# Side-chain replacements in an antibody Fv directed at a transcriptional regulator

A single helical glutamate on the target, a transcriptional regulator, meets both chains of the starting antibody Fv. Around it lie exposed backbone, aromatic side chains and further acidic residues. None of these binders has been made or assayed, so all structures and binding effects are predictions.

Target sequence: MYLCISGFLRGVNVDDSLKFDLDLKESYNSRILQLLGHRSLNAMAEGEWLLTKEQVIEISKIIGESLPTDLDLFIGVLA

Starting Fv: VH: QVQLVQSGAEVKKPGASVKVSCKAFGYTKGYRVNHWVRQAPGQGLEWVGWIYTHKDNANYAQKFQGRVTMTRDTSISTAYMELSRLRSDDTAVYYCARNKVNLPGYHIWGQGTMVTVSS VL: DIQMTQSPSSVSASVGDRVTIACRASESISNSLNWYQQRPGKAPQLLIYAADNLESGVPSRFSGSGSGTDFTLTINSLQPEDFATYYCQQSDVEPYTFGGGTKLEIK

This is the structural model for those sequences.
Amino acid sequence: MYLCISGFLRGVNVDDSLKFDLDLKESYNSRILQLLGHRSLNAMAEGEWLLTKEQVIEISKIIGESLPTDLDLFIGVLA
Amino acid sequence: QVQLVQSGAEVKKPGASVKVSCKAFGYTKGYRVNHWVRQAPGQGLEWVGWIYTHKDNANYAQKFQGRVTMTRDTSISTAYMELSRLRSDDTAVYYCARNKVNLPGYHIWGQGTMVTVSS
Amino acid sequence: DIQMTQSPSSVSASVGDRVTIACRASESISNSLNWYQQRPGKAPQLLIYAADNLESGVPSRFSGSGSGTDFTLTINSLQPEDFATYYCQQSDVEPYTFGGGTKLEIK
Repeated sequence: MYLCISGFLRGVNVDDSLKFDLDLKESYNSRILQLLGHRSLNAMAEGEWLLTKEQVIEISKIIGESLPTDLDLFIGVLA
Repeated sequence: QVQLVQSGAEVKKPGASVKVSCKAFGYTKGYRVNHWVRQAPGQGLEWVGWIYTHKDNANYAQKFQGRVTMTRDTSISTAYMELSRLRSDDTAVYYCARNKVNLPGYHIWGQGTMVTVSS
Repeated sequence: DIQMTQSPSSVSASVGDRVTIACRASESISNSLNWYQQRPGKAPQLLIYAADNLESGVPSRFSGSGSGTDFTLTINSLQPEDFATYYCQQSDVEPYTFGGGTKLEIK
């Protein structure tokens, strides 16, 4: 199991197609789980989670990559 | 409001396959994890697996691995569950259900699809 | 797999009664427990998520409590529409298992 960040346009009744898609290395699982407060990947895998601005900044630091600031970013588990 | 509408009842023989559809209507943002849950007659609920509506990734309960395949067609807002090598104890109502973003639990449910497996 | 044990399996009660339904997990699931109501011939409906959070539109006579392994659903002042089957579900570890159900019947 590993994490994926998915980006979509903001707002209601707009284009809901996937605009950003980043699969994260498994080596980041533990640090990102702790940042987000999820008990495990299994508990997190039930749903999809909107990232706050603060969480986007911290994840960007963890992974060493810039993340879009003009999209709604969601994080979920890939099996 | 989101509404999930499932395909109609099916009667199958042992060894056949069934494919159940779950079409979403309304504002679907924030409901992108589609779960499948089944209920045998007079019995409780059993989780089958989940699929993302926007990405080709699914996860199945180990009990169903090798017999279940979940797919989606984003152009018609529809998720699918196919169960193969059917046997009589697969007779159940099959529900699709979805989380709301940021929340556990299944906030939206389809009406259910009865699948009867009999010789 | 985490086993979810509900008790009682059925209960008879009258309109206006207070009913308590228990749910026990075979191992700790923290607060990852959800409650559903199912009326005959209908899909389940979410009542409570994450042990004690009331779903939107659910009457305040429903409440949940517990953490770890022991959880409780309480219905205060039963109404005619509350006679249904109730299921707990853990969402901590795959497979996300349900309890066996508690049928609430009119006395």

That glutamate is E46. Target residues have no prefix, while H: and L: mark the binder's heavy and light chains, each numbered sequentially rather than by an antibody scheme. Each step modifies, and is compared with, the best design so far, called the reference.

## 1. H:H35Y and H:Y52G

The change is H:H35Y with H:Y52G, and the predicted hold on the target is much looser. In CDR-H1, H:Y35 keeps the hydrogen bond to the E46 backbone but loses the histidine's packing. In CDR-H2, glycine gives up the tyrosine's contacts with V77 and L78, while nearby H:R32 trades its E48 salt bridge for one with D16. Either replacement could be responsible, and neither is kept.

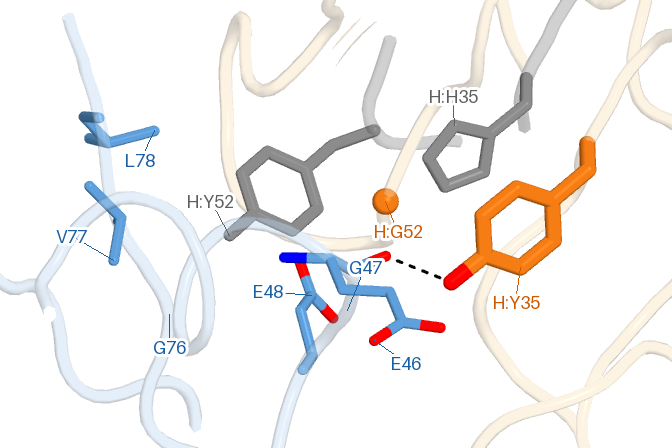
H:Y52G and H:H35Y near E46, E48, V77 and L78, with old side chains gray, new ones orange and target residues blue. In every panel, a dashed line is a polar contact in that particular model; a bond that most other predictions lack is treated as absent in the text.

## 2. H:Y27A and H:W50L

With H:Y27A and H:W50L, predicted binding goes down. Alanine loses the tyrosine's hold on the loop at G11 and V12. Leucine only grazes A45 and cannot reproduce the tryptophan's hydrogen bond to its backbone. Both smaller side chains probably fall short of the surface, and the reference stands.

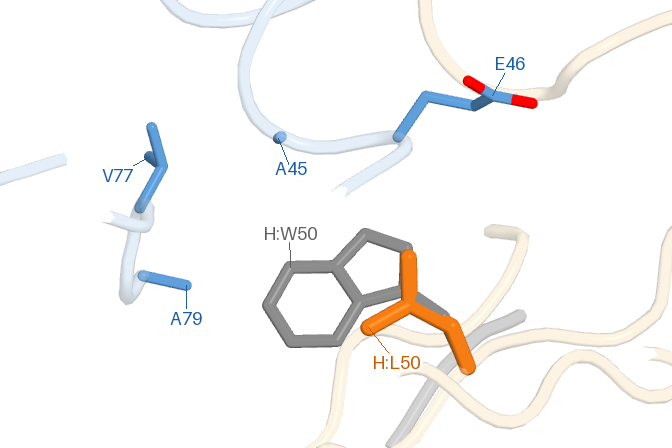
H:W50L beside A45, E46, V77 and A79.

## 3. H:G30Y

The computed effect of H:G30Y on binding is favorable. Where glycine makes no steady contact, tyrosine rests against F74. Neighboring H:K29 shifts from D16 to F74 and forms a salt bridge with D72. Covering the aromatic ring and repositioning the lysine plausibly both help. This variant becomes the reference.

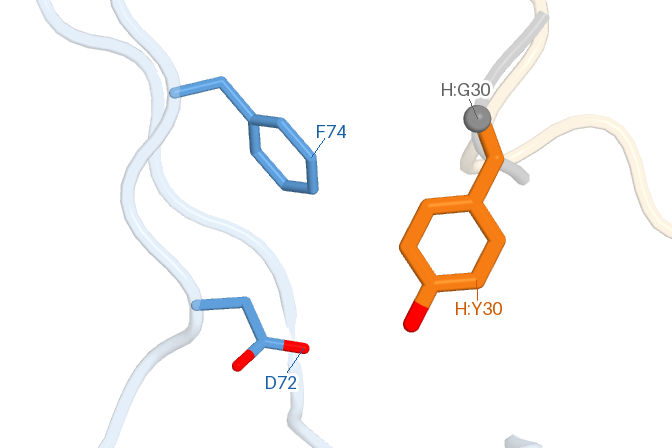
H:G30Y with D72 and F74.

## 4. H:H54Y and H:K55L

In silico, the affinity of the H:H54Y, H:K55L variant declines sharply. Tyrosine still meets F8 but lacks the histidine's hydrogen bonds to S6 and E48. Leucine removes the lysine's salt bridges to D21 and D23, probably leaving this acidic pair without a partner. Both replacements are dropped.

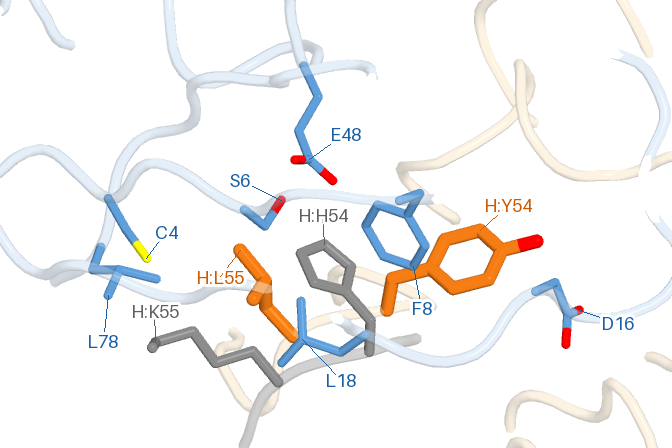
H:K55L and H:H54Y among C4, S6, F8, E48 and L78.

## 5. H:K29V and H:V101M

Under H:K29V and H:V101M, modelled affinity moves steeply downward. Valine at H:29 offers packing, but replaces neither the D72 salt bridge nor the hydrogen bonds to the L9 and G11 backbone. In CDR-H3, methionine retains L50 and F74 but loses E48 and W49. The two costs cannot be separated, and the reference is unchanged.

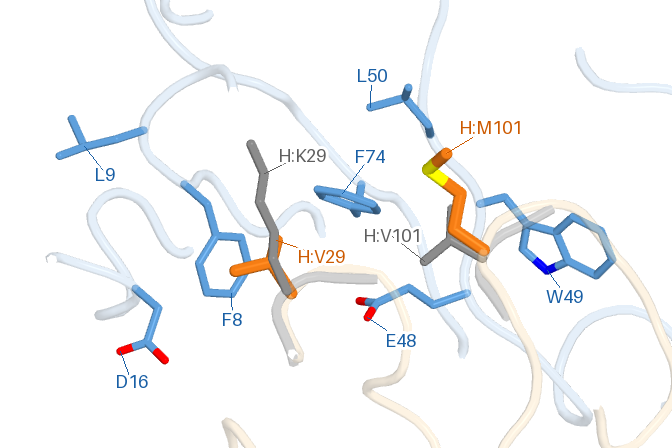
H:K29V and H:V101M with F8, L9, W49, L50 and F74.

## 6. L:Y96N

The replacement L:Y96N leaves the predicted grip far looser. This CDR-L3 tyrosine lies against E46 and hydrogen-bonds to the backbone of N42 and E46. Asparagine hardly reaches E46, which suggests that polarity is insufficient without the ring's length and bulk. The tyrosine stays.

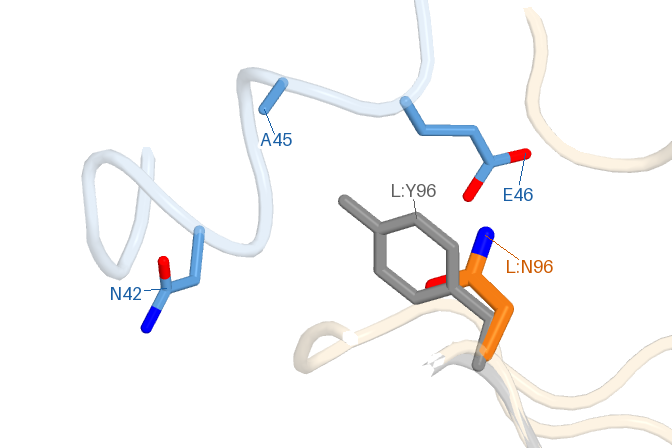
L:Y96N facing N42, A45 and E46.

## 7. H:N102E and H:Y106R

With H:N102E and H:Y106R, binding is expected to go down. Glutamate preserves the backbone bonds to E48 and L50, and arginine exchanges packing against E46 for a salt bridge, so the local contacts do not explain the decline. Added negative charge near E48 may contribute, as may contacts lost elsewhere. Neither replacement is retained.

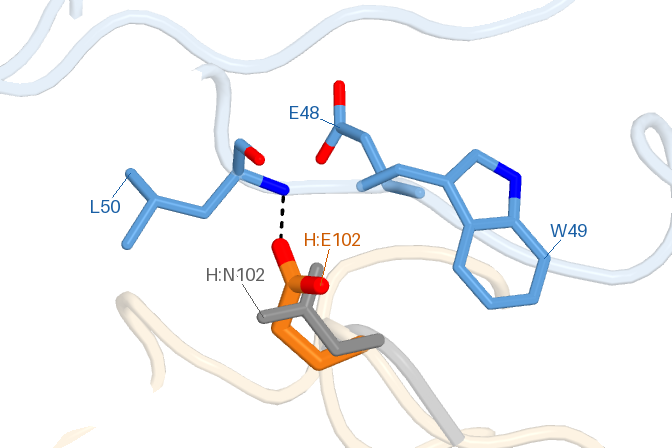
H:N102E alongside E48, W49 and L50.

## 8. H:R32W

The effect of H:R32W on predicted binding is detrimental. Tryptophan covers F8 and F74 as arginine does, but meets E48 without a salt bridge. Arginine seems to suit this mixed surface because it supplies both packing and charge, and it remains in place.

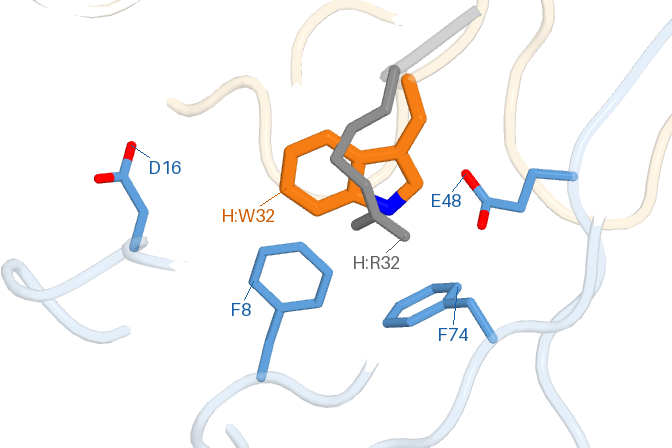
H:R32W among F8, D16, E48 and F74.

## 9. H:Y106N and L:E94L

In silico, the affinity of the H:Y106N, L:E94L variant improves over the reference. Asparagine withdraws from E46, whereas leucine packs against N42, which the glutamate only brushes, and adds a hydrogen bond through its own backbone. Removing a negative charge near an acidic target may help, although neither replacement is tested alone. Both are carried forward.

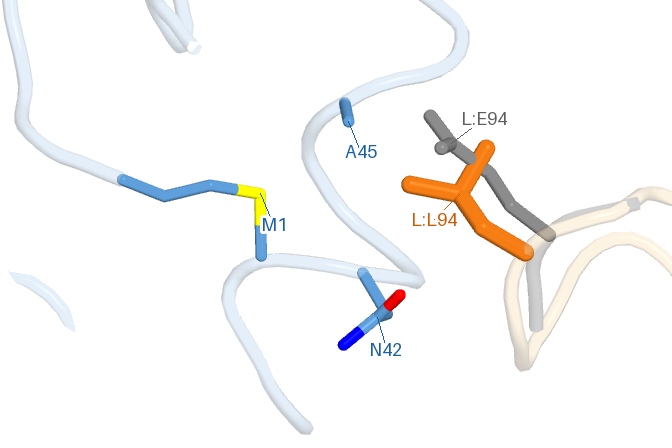
L:E94L near M1, N42 and A45.

## 10. H:V33A and H:K55S

Under H:V33A and H:K55S, computed affinity moves downward. Alanine still contacts G47, but serine loses both salt bridges to D21 and D23, along with packing against C4 and L78. As in step 4, losing the lysine is a likely cause, though it is again paired with another replacement. The reference stands.

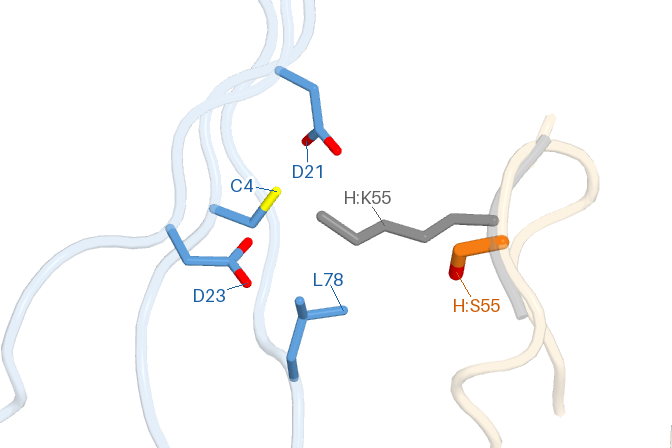
H:K55S with C4, D21, D23 and L78.

## 11. H:R32V and H:N102F

The change is H:R32V with H:N102F, and the modelled hold is much looser. Valine touches E48 but forfeits the salt bridge and the contacts with F8 and F74. Phenylalanine keeps the main-chain bond to E48, yet trades a hydrogen bond to L50 for packing. Nonpolar contact appears a poor substitute here, and the pair is discarded.

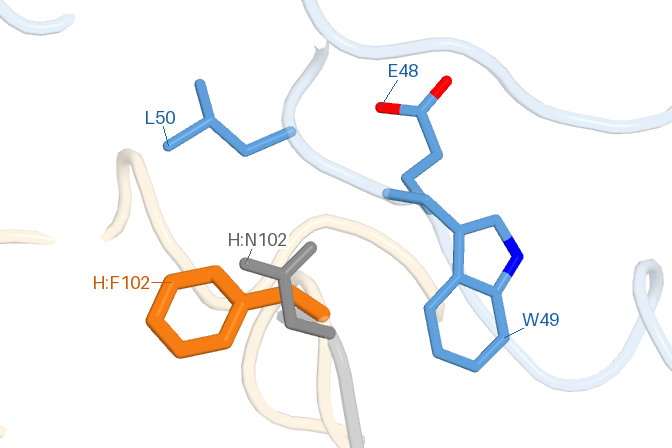
H:N102F beside E48, W49 and L50.

## 12. H:G105H and L:S28Q

With H:G105H and L:S28Q, predicted binding goes down sharply. Histidine loses the glycine's backbone hydrogen bond to E46, and H:N99 also loses its bond to that residue. In CDR-L1, glutamine gives up only a marginal R39 contact. This suggests that CDR-H3 has little room for a bulky side chain at H:105. Neither replacement is kept.

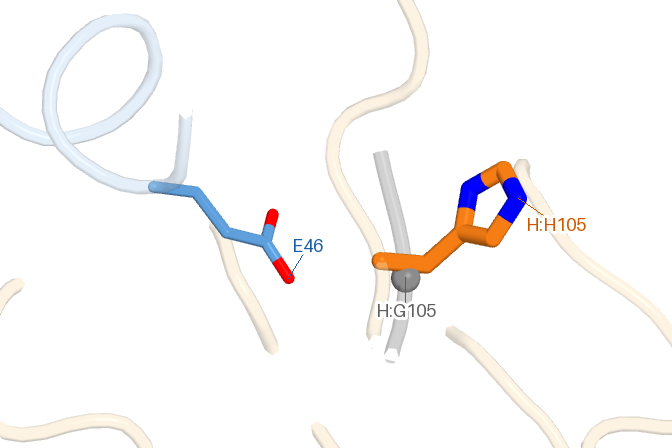
H:G105H next to E46.

## 13. H:Y52K and L:V93D

The predicted effect of H:Y52K with L:V93D is favorable. Lysine sheds the tyrosine's packing but keeps the V77 backbone bond, adds bonds to the A45 and G47 backbone, and forms a salt bridge with E48. Aspartate turns a glancing N42 contact into a hydrogen bond. An ammonium group plausibly suits the oxygen-rich surroundings of H:52, though either replacement may supply the gain. Both enter the reference.

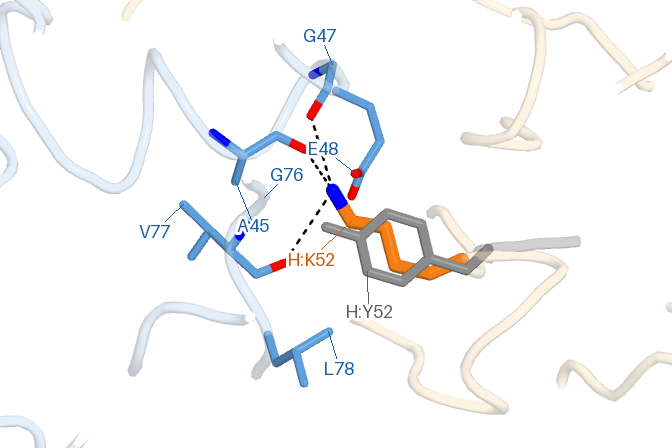
H:Y52K among A45, G47, E48 and V77.

## 14. L:S32Y

In silico, the affinity of the L:S32Y variant is on par with the reference. Serine has no stable partner, whereas tyrosine lies against R39 and A43 and bonds to the R39 backbone. The contacts do not explain why this brings no gain. Serine is retained.

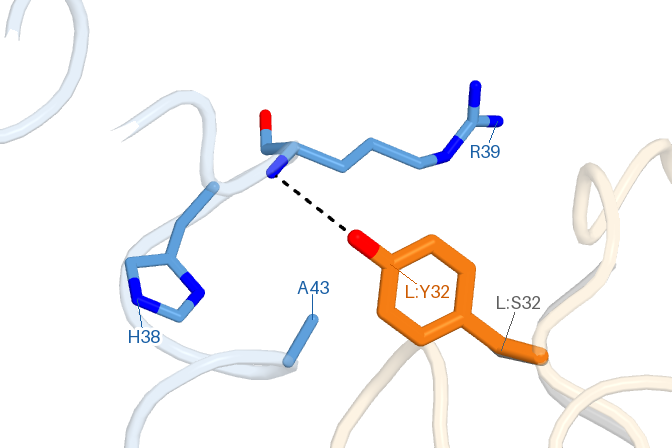
L:S32Y near H38, R39 and A43.

## 15. H:N57Y and L:S91Y

Under H:N57Y and L:S91Y, expected affinity moves downward. H:Y57 preserves the asparagine's contacts and adds packing against A79. L:Y91 gains A43 but loses the serine's hydrogen bond to E46, and the salt bridge from H:R32 to E48 also disappears. Extra bulk may disturb this polar network, and the pair is set aside.

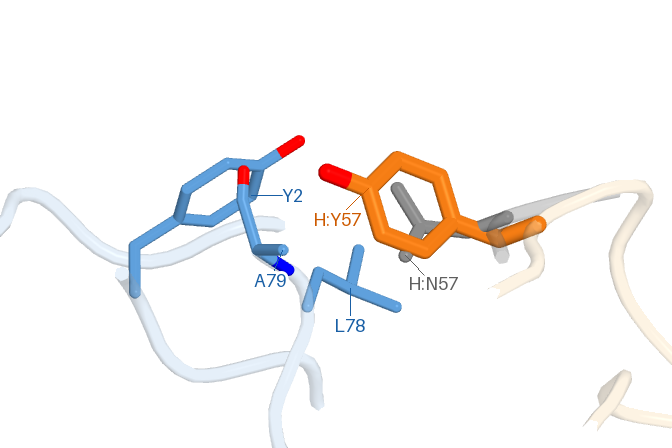
H:N57Y with Y2, L78 and A79.

## 16. L:D92S

The replacement L:D92S leaves the predicted hold neither tighter nor looser. Serine keeps the main-chain bond to A43 and substitutes a hydrogen bond for the R39 salt bridge. L:S32 also bonds to R39, perhaps compensating. The reference keeps its aspartate.

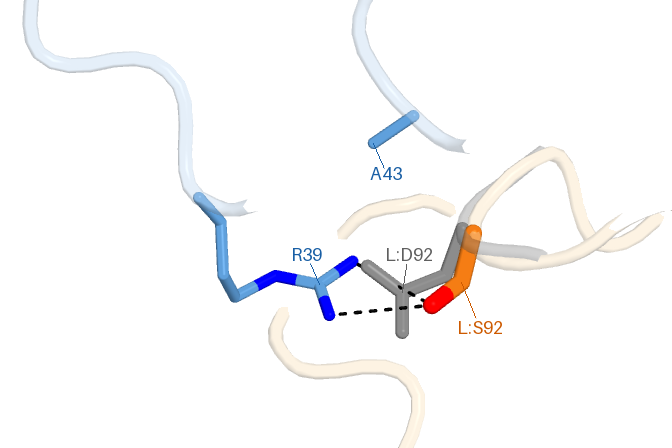
L:D92S beside R39 and A43.

## What the predictions favor

The best design is that of step 13, carrying H:G30Y, H:Y52K, H:Y106N, L:V93D and L:E94L. It is predicted to bind far better than the start, with a confidently modelled interface.

Final Fv: VH: QVQLVQSGAEVKKPGASVKVSCKAFGYTKYYRVNHWVRQAPGQGLEWVGWIKTHKDNANYAQKFQGRVTMTRDTSISTAYMELSRLRSDDTAVYYCARNKVNLPGNHIWGQGTMVTVSS VL: DIQMTQSPSSVSASVGDRVTIACRASESISNSLNWYQQRPGKAPQLLIYAADNLESGVPSRFSGSGSGTDFTLTINSLQPEDFATYYCQQSDDLPYTFGGGTKLEIK

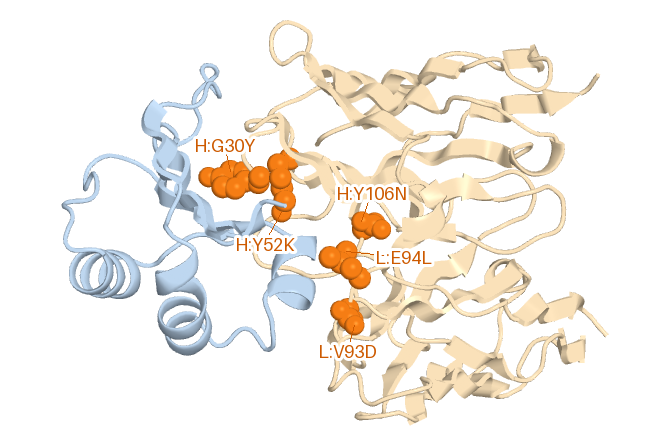
The final complex, with the target pale blue, the binder pale orange and side chains that differ from the start as orange spheres.

The predictions favor a binder that surrounds E46 with hydrogen bonds, using tyrosine at L:96, histidine at H:35 and small residues at H:105 and L:91. They also favor long, positive side chains facing the other acids: H:K29 at D72, H:R32 and H:K52 at E48, and H:K55 at D21 and D23. Aromatic packing suits H:30 against F74 and H:50 against A45, while L:D93 and L:L94 engage N42. Among these, only H:30, H:32 and L:96 are tested singly, so the rest are inferences from pairs.

The edge near R39 tolerates the replacements tried at L:32 and L:92. Elsewhere, the predictions argue against removing positive charges, shortening side chains that reach the target's backbone, and crowding E46 with bulk at the expense of hydrogen bonds.